# Shaping an antibody interface against BamE

The starting design is an antibody Fv, made of heavy-chain (HC) and light-chain (LC) variable domains, set against BamE, a subunit of the beta-barrel assembly machine of Ferrimonas.

Target: MRWMGITVAALLLLSGCSRITQDNYDKLELGMSKADVEAVIGRADDCSGSMGTETCVWGTDQRQIKVGFAADRAMLFTHKGL

Starting design: VH: QVQLQESGPGLVAPSQSLSITCTVSGFSLSRYIVNWVRQPPGKGLEWLGMIFKDGGTFYNSALKSRLSISKDNSKSQVFLKMNSLHTDDTARYYCARVYDRYMDYWGQGTTVTVSS VL: DIVLTQSPASLSASVGETVTITCRASGNLYNTVAWYQQKQGKSPQLLVYYADNLADGVPSRFSGSGSGTQYSLKINSLQPDDFGSYYCQHGAFDAWTFGGGTKLEIK

A model of the two together, with the target as the first chain:
């Protein structure tokens, strides 16, 4: 059943959102490594960047955390929908 | 009670080096980031750089070739060094504790005059 | 780098008036804006963080607001102790940036 595969993937994405919360966002601090951030909010869903910077996104279009890293130090934090 | 206090040389000649010590109390340098900020007479605030909990540093890109920030956690001291001074480096120099992305406690500042 | 433009650069007002200072950014700040007060001869003090949160001990006659590229600090019912300079600030990556400042003077 192709439908079951799609449903499982959607449920896994929704369960990831339980760590994408205001309380967990508030625990994020300047200078955290990517590993430290992931210990709080889970593995990043998508990361992109170049030349010593990286921006990673957690969550969905409607509920997300975004963190910008320079030299593996969290230097920018944004959120929406939390 | 969180406190920061800067101590510097007062008067320095051009082309020489500036060294300022920030002594902190009421918090641990192993748990907080410290910023350096300066203010020329009658002018606004300029960020110089920061030192992270682990001793890593970021600097203002326009100044980074002349700046060095370091610390000694056991002495509760943060150090600013600036080489190749110009008269434009005349300013009041502050250290400040970082809370999130903002500075919640500032030292009183120390005035450094760069003059012949 | 983000540029912060404060206006006005100076402002004269009387005790009891309400004033508004603005900070315009060259890009979206996502509410990561702080406001500082600096009285003559003193260090800056944090007033507002994350656009609209008052720092501990700051009187409720101060308020911050804004979103995107435009932010404001409002001071209701000015007191004698409110005169001085005000700075907005944003910090990201390798650039922590202050606005040019607003000097608030007694009329």
């Amino acid at each position: 059943m192709r439908w079951m595969g799609i449903t499982v993937a959607a449920l896994l994405l929704l369960s990831g959102c339980s760590r994408i919360t205001q309380d967990n966002y508030d625990k994020l601090e300047l200078g955290m490594s990517k590993a430290d951030v992931e210990a709080v909010i889970g593995r990043a869903d998508d990361c992109s960047g170049s030349m010593g910077t990286e921006t990673c996104v957690w969550g969905t279009d409607q509920r997300q955390i975004k963190v910008g890293f320079a030299a593996d130090r969290a230097m920018l934090f944004t959120h929406k929908g939390l | 009670q969180v406190q920061l206090q800067e101590s510097g040389p007062g008067l320095v000649a051009p082309s020489q080096s500036l060294s300022i010590t920030c002594t902190v109390s009421g918090f641990s340098l192993s748990r907080y980031i410290v910023n350096w900020v300066r203010q020329p007479p009658g002018k606004g605030l300029e960020w110089l750089g920061m030192i992270f909990k682990d001793g890593g540093t970021f600097y203002n890109s326009a100044l980074k070739s002349r700046l060095s920030i370091s610390k000694d956690n056991s002495k509760s001291q943060v150090f600013l060094k600036m080489n190749s001074l110009h008269t434009d480096d005349t300013a009041r120099y502050y250290c400040a504790r970082v809370y999130d992305r903002y500075m919640d406690y500032w030292g009183q500042g120390t005035t450094v005059t760069v003059s012949s | 780098d983000i540029v912060l433009t404060q206006s006005p650069a100076s402002l004269s007002a009387s005790v009891g008036e309400t004033v508004t200072i603005t900070c315009r950014a060259s890009g979206n700040l996502y509410n990561t804006v702080a406001w500082y007060q600096q009285k003559q001869g003193k260090s800056p003090q944090l007033l507002v963080y994350y656009a609209d949160n008052l720092a501990d001990g700051v009187p409720s006659r101060f308020s911050g607001s804004g979103s995107g590229t435009q932010y404001s600090l409002k001071i209701n019912s000015l007191q004698p102790d409110d005169f001085g300079s005000y700075y907005c600030q944003h910090g990201a990556f390798d650039a922590w940036t202050f606005g040019g400042g607003t000097k608030l003077e007694i009329k």

Numbering runs sequentially along each chain rather than following an antibody scheme. Residues labelled HC or LC are the antibody's, and all others are BamE's.

The Fv straddles a target loop and the neighbouring strands. HC Ile33, HC Arg101 and LC Trp96 gather around Leu30 in the loop, while HC Met50, HC Phe52 and HC Phe58 cover Met75 on a strand. HC Lys53 and HC Asp54 form salt bridges with Glu29 and Arg73, and the light chain reaches along Leu76, Thr78 and His79.

All structures and effects described here come from a prediction model, and real binding may differ. Each variant is built on and compared with the working design, the best one so far.

## 1. HC F52S

HC Phe52, in CDR-H2, rests against Gly31, Arg73 and Met75. Serine here is predicted to be harmful, and the model no longer places the antibody with confidence. A small polar side chain probably cannot fill the space between loop and strand.

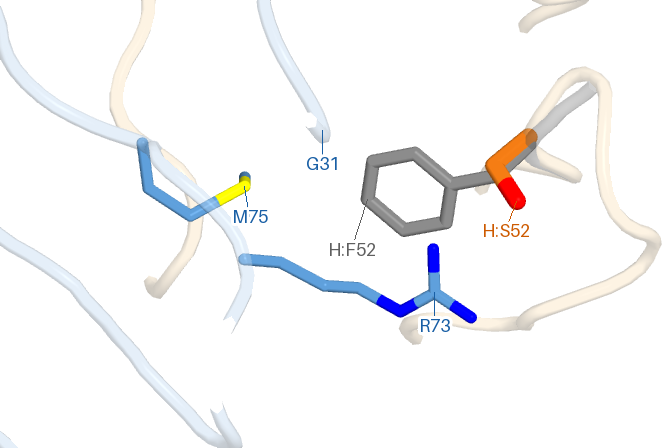
HC F52S beside target Gly31, Arg73 and Met75, with the old side chain gray, the new one orange and target residues blue. Here and below, any dashes link polar atoms that lie close in one sampled model; the description keeps to bonds found in a majority of the models.

## 2. LC Y30W

LC Tyr30, in CDR-L1, lies against Thr78. Tryptophan brings a predicted gain and enters the working design. It keeps that contact and adds Thr55, Lys66 and Leu76, suggesting that the broader ring covers more of this surface.

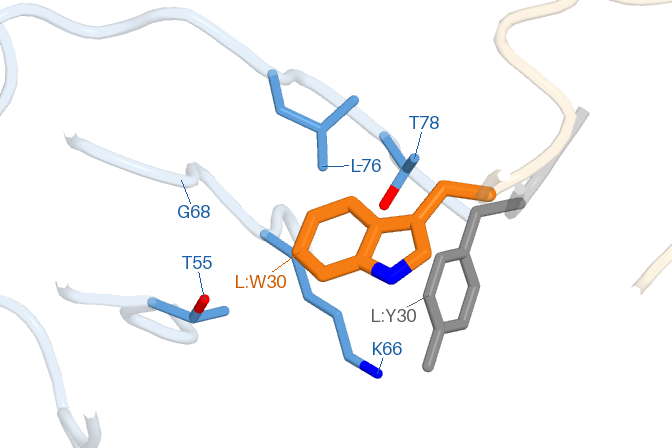
LC Y30W with target Thr55, Lys66, Leu76 and Thr78.

## 3. HC F58M

HC Phe58, in CDR-H2, spans Ala70, Ala71, Arg73 and Met75. The methionine variant comes out behind in the prediction. Only the Met75 contact survives, so a flexible hydrophobic chain seems a poor replacement for a flat ring.

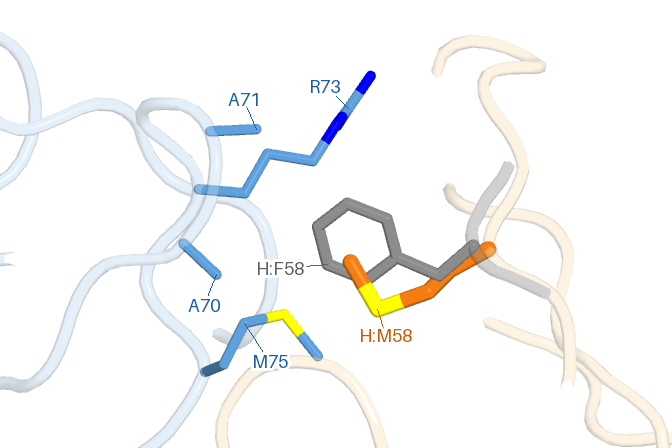
HC F58M with target Ala70, Ala71, Arg73 and Met75.

## 4. HC G56F

HC Gly56, also in CDR-H2, only grazes Arg73. Phenylalanine is predicted to be harmless, but offers no advantage and is not kept. The new ring meets Ala71 and Arg73 while HC Phe58 loses Arg73, so one contact may simply displace another.

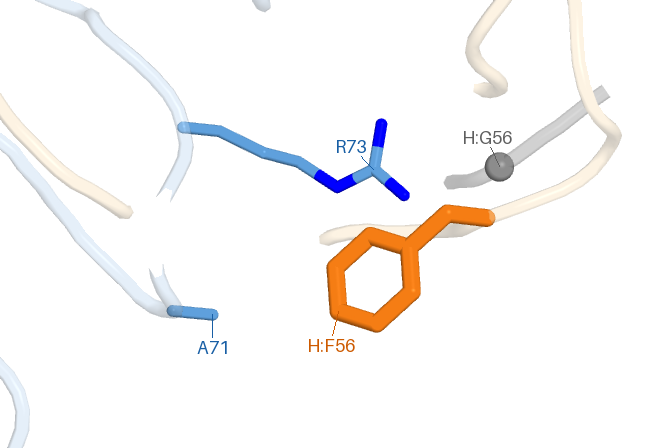
HC G56F with target Ala71 and Arg73.

## 5. HC K53R + HC D100R + LC T32F

HC Lys53 pairs with Glu29, HC Asp100 in CDR-H3 has no lasting target contact, and LC Thr32 in CDR-L1 touches Leu76. Together the substitutions give a large predicted gain, and all three join the working design.

HC Arg53 keeps the salt bridge and adds a hydrogen bond to the Leu30 backbone. HC Arg100 lies against Asp26 and hydrogen-bonds to its backbone, while its own backbone bonds to that of Leu30. LC Phe32 covers both Leu76 and Phe77. Nearby, HC Met50 and HC Val98 close on Leu30 and HC Arg101 bonds to the Tyr25 backbone, although LC Trp30 loses Thr55 and Lys66, and LC Phe93 loses Leu76.

Replacing a negative charge with a positive one plausibly suits the acidic Asp26 and Glu29, and a ring suits the hydrophobic strand. No substitution is tested alone, so the credit is shared.

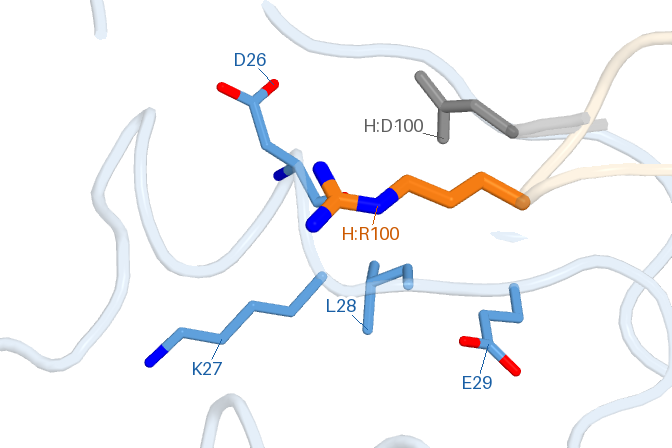
HC D100R with target Asp26, Lys27, Leu28 and Glu29.

## 6. HC G56V + LC G91F + LC F93L

HC Gly56 skims Arg73. In CDR-L3, LC Gly91 lightly touches Met75 and Leu76, and LC Phe93 contacts Thr53, Gly68, Phe69 and Ala70. The combination is predicted to be very harmful, leaving no reliable placement. Crowding at either glycine or loss of the ring could be responsible.

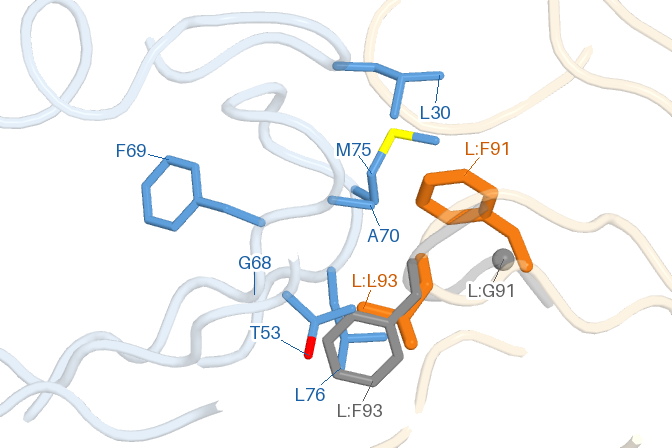
LC G91F and LC F93L with target Thr53, Gly68, Phe69, Ala70, Met75 and Leu76.

## 7. HC R101T

HC Arg101, in CDR-H3, hydrogen-bonds to the backbones of Tyr25 and Leu28 and leans on Tyr25 and Phe77. With threonine, the predicted loss is large. The new residue merely brushes Leu30 and Met75. LC Phe32 gains Thr78, but HC Met50 and HC Val98 lose Leu30, and HC Arg100 no longer packs against Asp26. Threonine is probably too short to reach the backbone groups that anchor this loop.

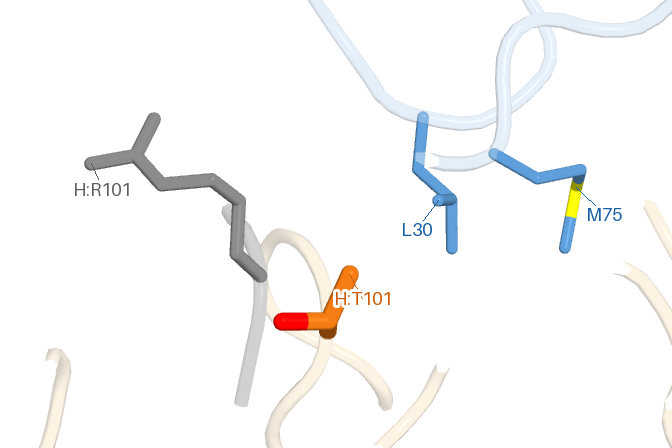
HC R101T with target Leu30 and Met75.

## 8. HC F52G

Glycine removes the HC Phe52 ring from its place against Gly31, Arg73 and Met75. This variant falls far behind in the prediction, with an uncertain binding position. As with serine, the likely cause is an unfilled space in the interface.

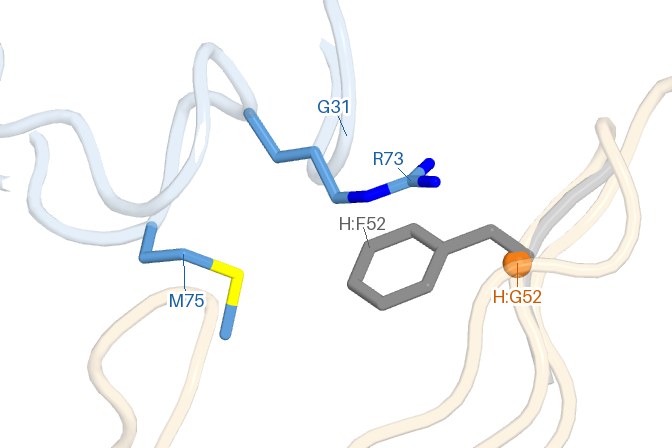
HC F52G with target Gly31, Arg73 and Met75.

## 9. HC I33T

HC Ile33, in CDR-H1, sits against Leu30. Threonine is predicted to be very harmful, and no dependable arrangement emerges. Both residues branch at the beta carbon, but threonine is smaller and carries a hydroxyl, which probably makes it a poor neighbour for leucine.

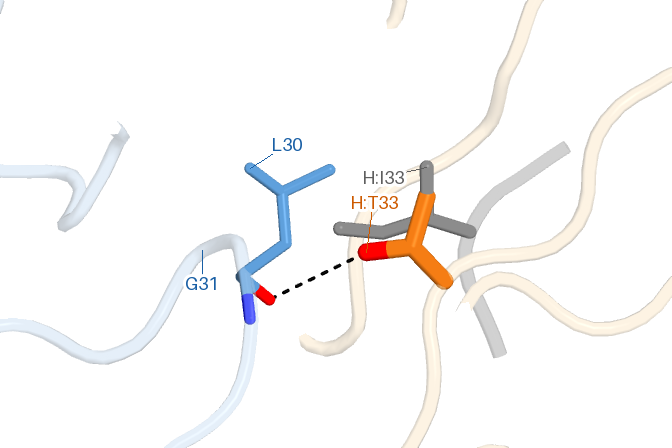
HC I33T with target Leu30 and Gly31.

## 10. HC F58L

Leucine replaces the HC Phe58 ring that covers Ala70, Ala71, Arg73 and Met75. A large predicted loss follows. HC Leu58 hardly reaches Met75, and although LC Phe93 picks up that residue, HC Met50 loses it. HC Val98 also parts from Leu30, and LC Phe32 from Leu76. Taken with the methionine variant, this suggests that shape matters here as well as hydrophobicity.

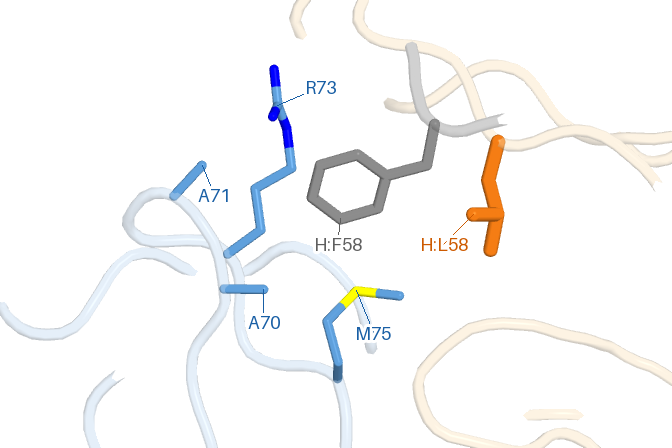
HC F58L with target Ala70, Ala71, Arg73 and Met75.

## 11. HC F52D + HC F58L + LC F32M

HC Phe52 and HC Phe58 share Arg73 and Met75, while LC Phe32 covers Leu76 and Phe77. Replacing all three comes out far behind in the prediction, with no trustworthy placement. HC F58L is already costly alone, so the result says little about the other two substitutions.

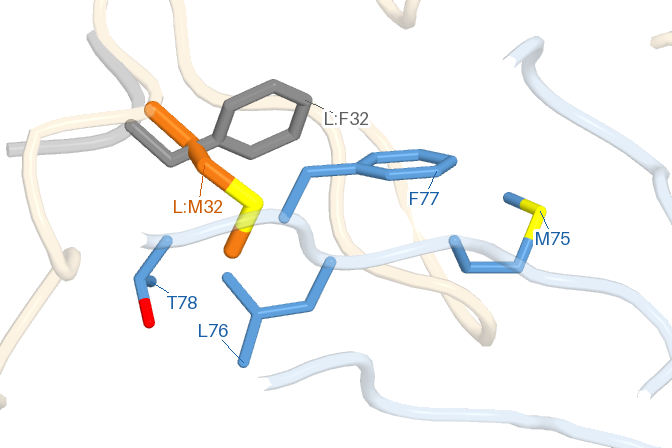
LC F32M with target Met75, Leu76, Phe77 and Thr78.

## 12. LC F93H

LC Phe93 lies over Thr53, Gly68, Phe69 and Ala70. Histidine produces a large predicted loss, and the model cannot settle on how the proteins meet. Its smaller, more polar ring probably suits this mostly nonpolar patch less well.

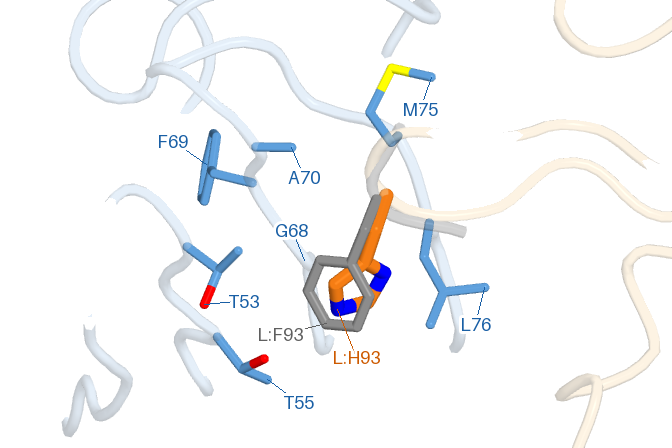
LC F93H with target Thr53, Gly68, Phe69 and Ala70.

## 13. HC R101K

HC Arg101 bonds to the Tyr25 and Leu28 backbones and contacts Tyr25 and Phe77. Lysine is predicted to be helpful and is carried into the working design. It preserves these interactions and also packs against Leu28, while LC Phe93 loses Gly68. Unlike threonine, lysine retains reach and positive charge, and its slimmer tip may fit better than arginine's.

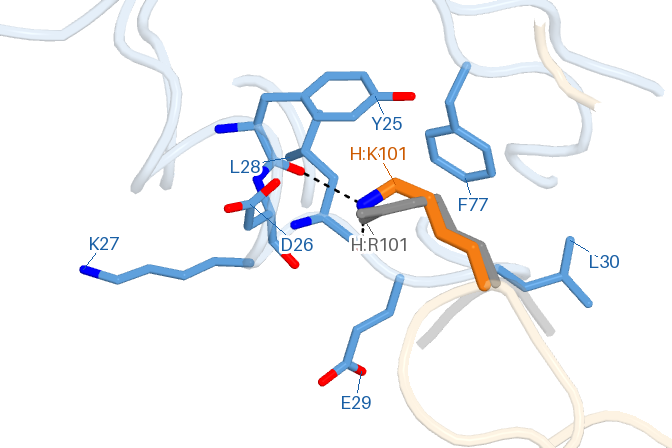
HC R101K with target Tyr25, Leu28 and Phe77.

## 14. LC L29A + LC A92G + LC F93L

LC Leu29, in CDR-L1, makes no consistent target contact. LC Ala92 grazes Met75 and Leu76, and LC Phe93 now rests on Thr53. The set is predicted to be very harmful.

LC Ala29 and LC Gly92 contact the target much as their predecessors do, and LC Leu93 adds Gly68, Phe69 and Leu76. Across the interface, however, HC Met50 and HC Val98 lose Leu30, and HC Arg100 loses its packing on Asp26. The smaller side chains may loosen the light-chain loops and shift the Fv, though no single cause is isolated.

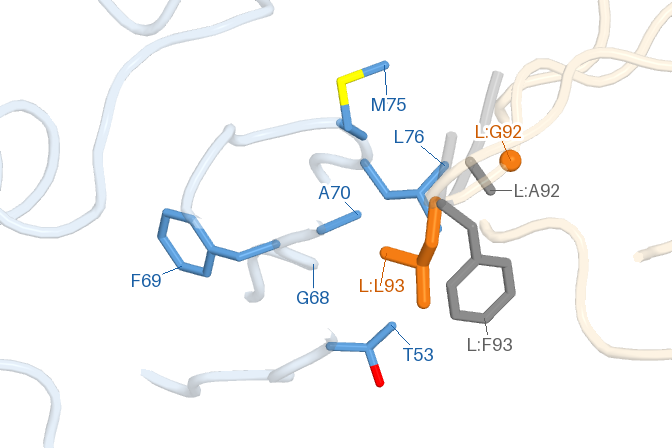
LC A92G and LC F93L with target Thr53, Gly68, Phe69, Met75 and Leu76.

## 15. HC I33W + HC F58W + LC F32W

HC Ile33 touches Leu30, HC Phe58 covers the patch around Arg73 and Met75, and LC Phe32 meets Leu76 and Phe77. Tryptophan at all three sites gives a large predicted loss and leaves the docking uncertain. At least one site may lack room for the bigger ring.

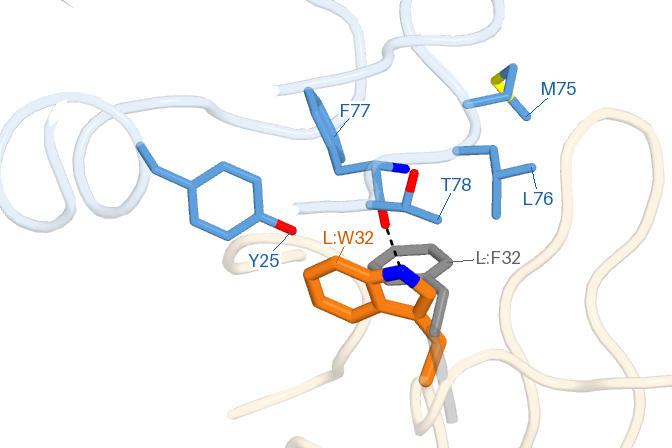
LC F32W with target Tyr25, Leu76, Phe77 and Thr78.

## 16. LC A95M

LC Ala95, in CDR-L3, makes only glancing contact with Met75. Methionine comes out level in the prediction and is not adopted. Its contact is just as faint, so the extra length apparently finds nothing useful to touch.

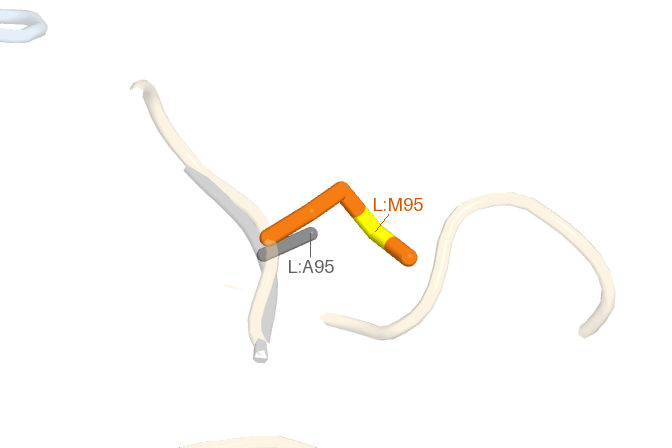
LC A95M, with no target residue near enough to be drawn.

## 17. LC Y50F

LC Tyr50, in CDR-L2, lies against Thr78 and His79 and hydrogen-bonds to the His79 backbone. Phenylalanine is predicted to be harmless without being helpful, so tyrosine stays. The ring keeps both packing contacts but loses the hydrogen bond, while a backbone hydrogen bond appears between LC Trp30 and Thr78. The hydroxyl seems dispensable, or else the new bond compensates.

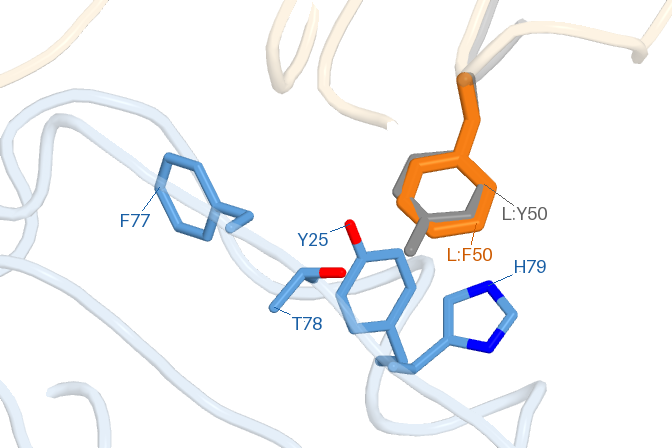
LC Y50F with target Thr78 and His79.

## 18. HC M50D + LC Y50N + LC H90L

HC Met50, in CDR-H2, bridges Leu30 and Met75. LC Tyr50 contacts Thr78 and His79, and LC His90 in CDR-L3 brushes Leu76. This variant comes out far behind in the prediction.

HC Asp50 scarcely touches Met75, LC Asn50 only grazes Tyr25, and LC Leu90 has no stable contact. LC Trp30 gains Thr55, Lys66 and Val67, but this does not make up the difference. A charge beside two hydrophobic residues and the loss of a ring are both plausible causes.

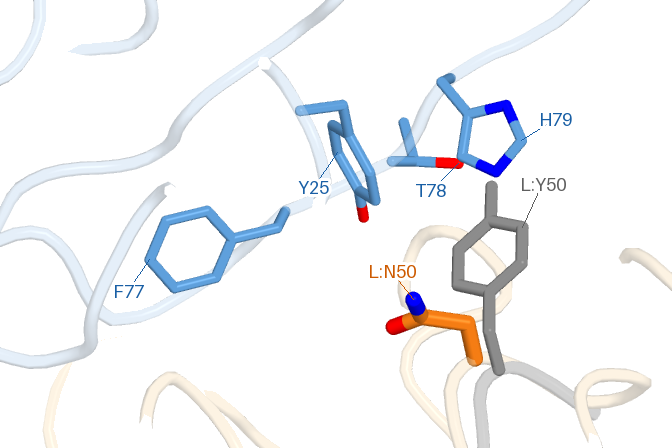
LC Y50N with target Tyr25, Thr78 and His79.

## What BamE asks of a binder

The best design is variant 13, carrying HC K53R + HC D100R + HC R101K + LC Y30W + LC T32F. It comes out far ahead of the start in the prediction, with a confidently modelled interface.

Final design: VH: QVQLQESGPGLVAPSQSLSITCTVSGFSLSRYIVNWVRQPPGKGLEWLGMIFRDGGTFYNSALKSRLSISKDNSKSQVFLKMNSLHTDDTARYYCARVYRKYMDYWGQGTTVTVSS VL: DIVLTQSPASLSASVGETVTITCRASGNLWNFVAWYQQKQGKSPQLLVYYADNLADGVPSRFSGSGSGTQYSLKINSLQPDDFGSYYCQHGAFDAWTFGGGTKLEIK

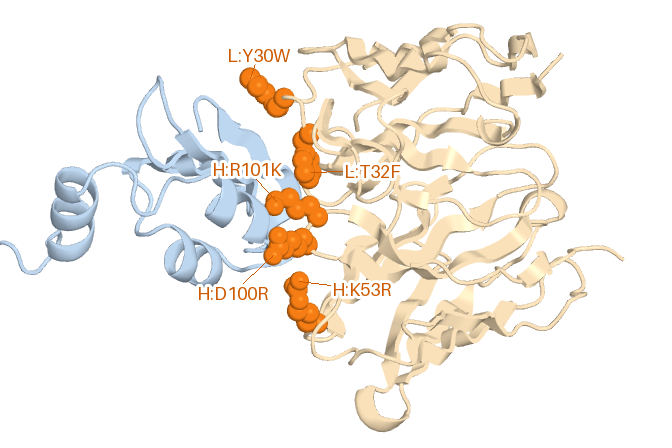
The final complex, with BamE pale blue, the antibody pale orange and side chains that differ from the start as orange spheres.

The predictions favor a hydrophobic centre around Leu30 and Met75. HC Ile33, HC Met50, HC Val98 and LC Trp96 surround the leucine, while HC Phe52 and HC Phe58 lay flat rings over Met75 and Arg73, whose charge is met by HC Asp54.

Along the helix and loop from Tyr25 to Leu30, they favor long, positively charged side chains that reach the backbone. Lysine does best of those tried at HC 101, and arginines at HC 53 and HC 100 are supported as part of a combination.

On the strands, the favored light chain presents rings: LC Trp30 at Thr78, LC Phe32 at Leu76 and Phe77, tyrosine or phenylalanine at LC 50 near His79, and LC Phe93 at Thr53.

The predictions argue against smaller or more polar residues at HC 33, HC 52 and LC 93, aliphatic replacements at HC 58, and a short side chain at HC 101. Added bulk offers nothing at HC 56 or LC 95, and simultaneous tryptophans at HC 33, HC 58 and LC 32 are best avoided.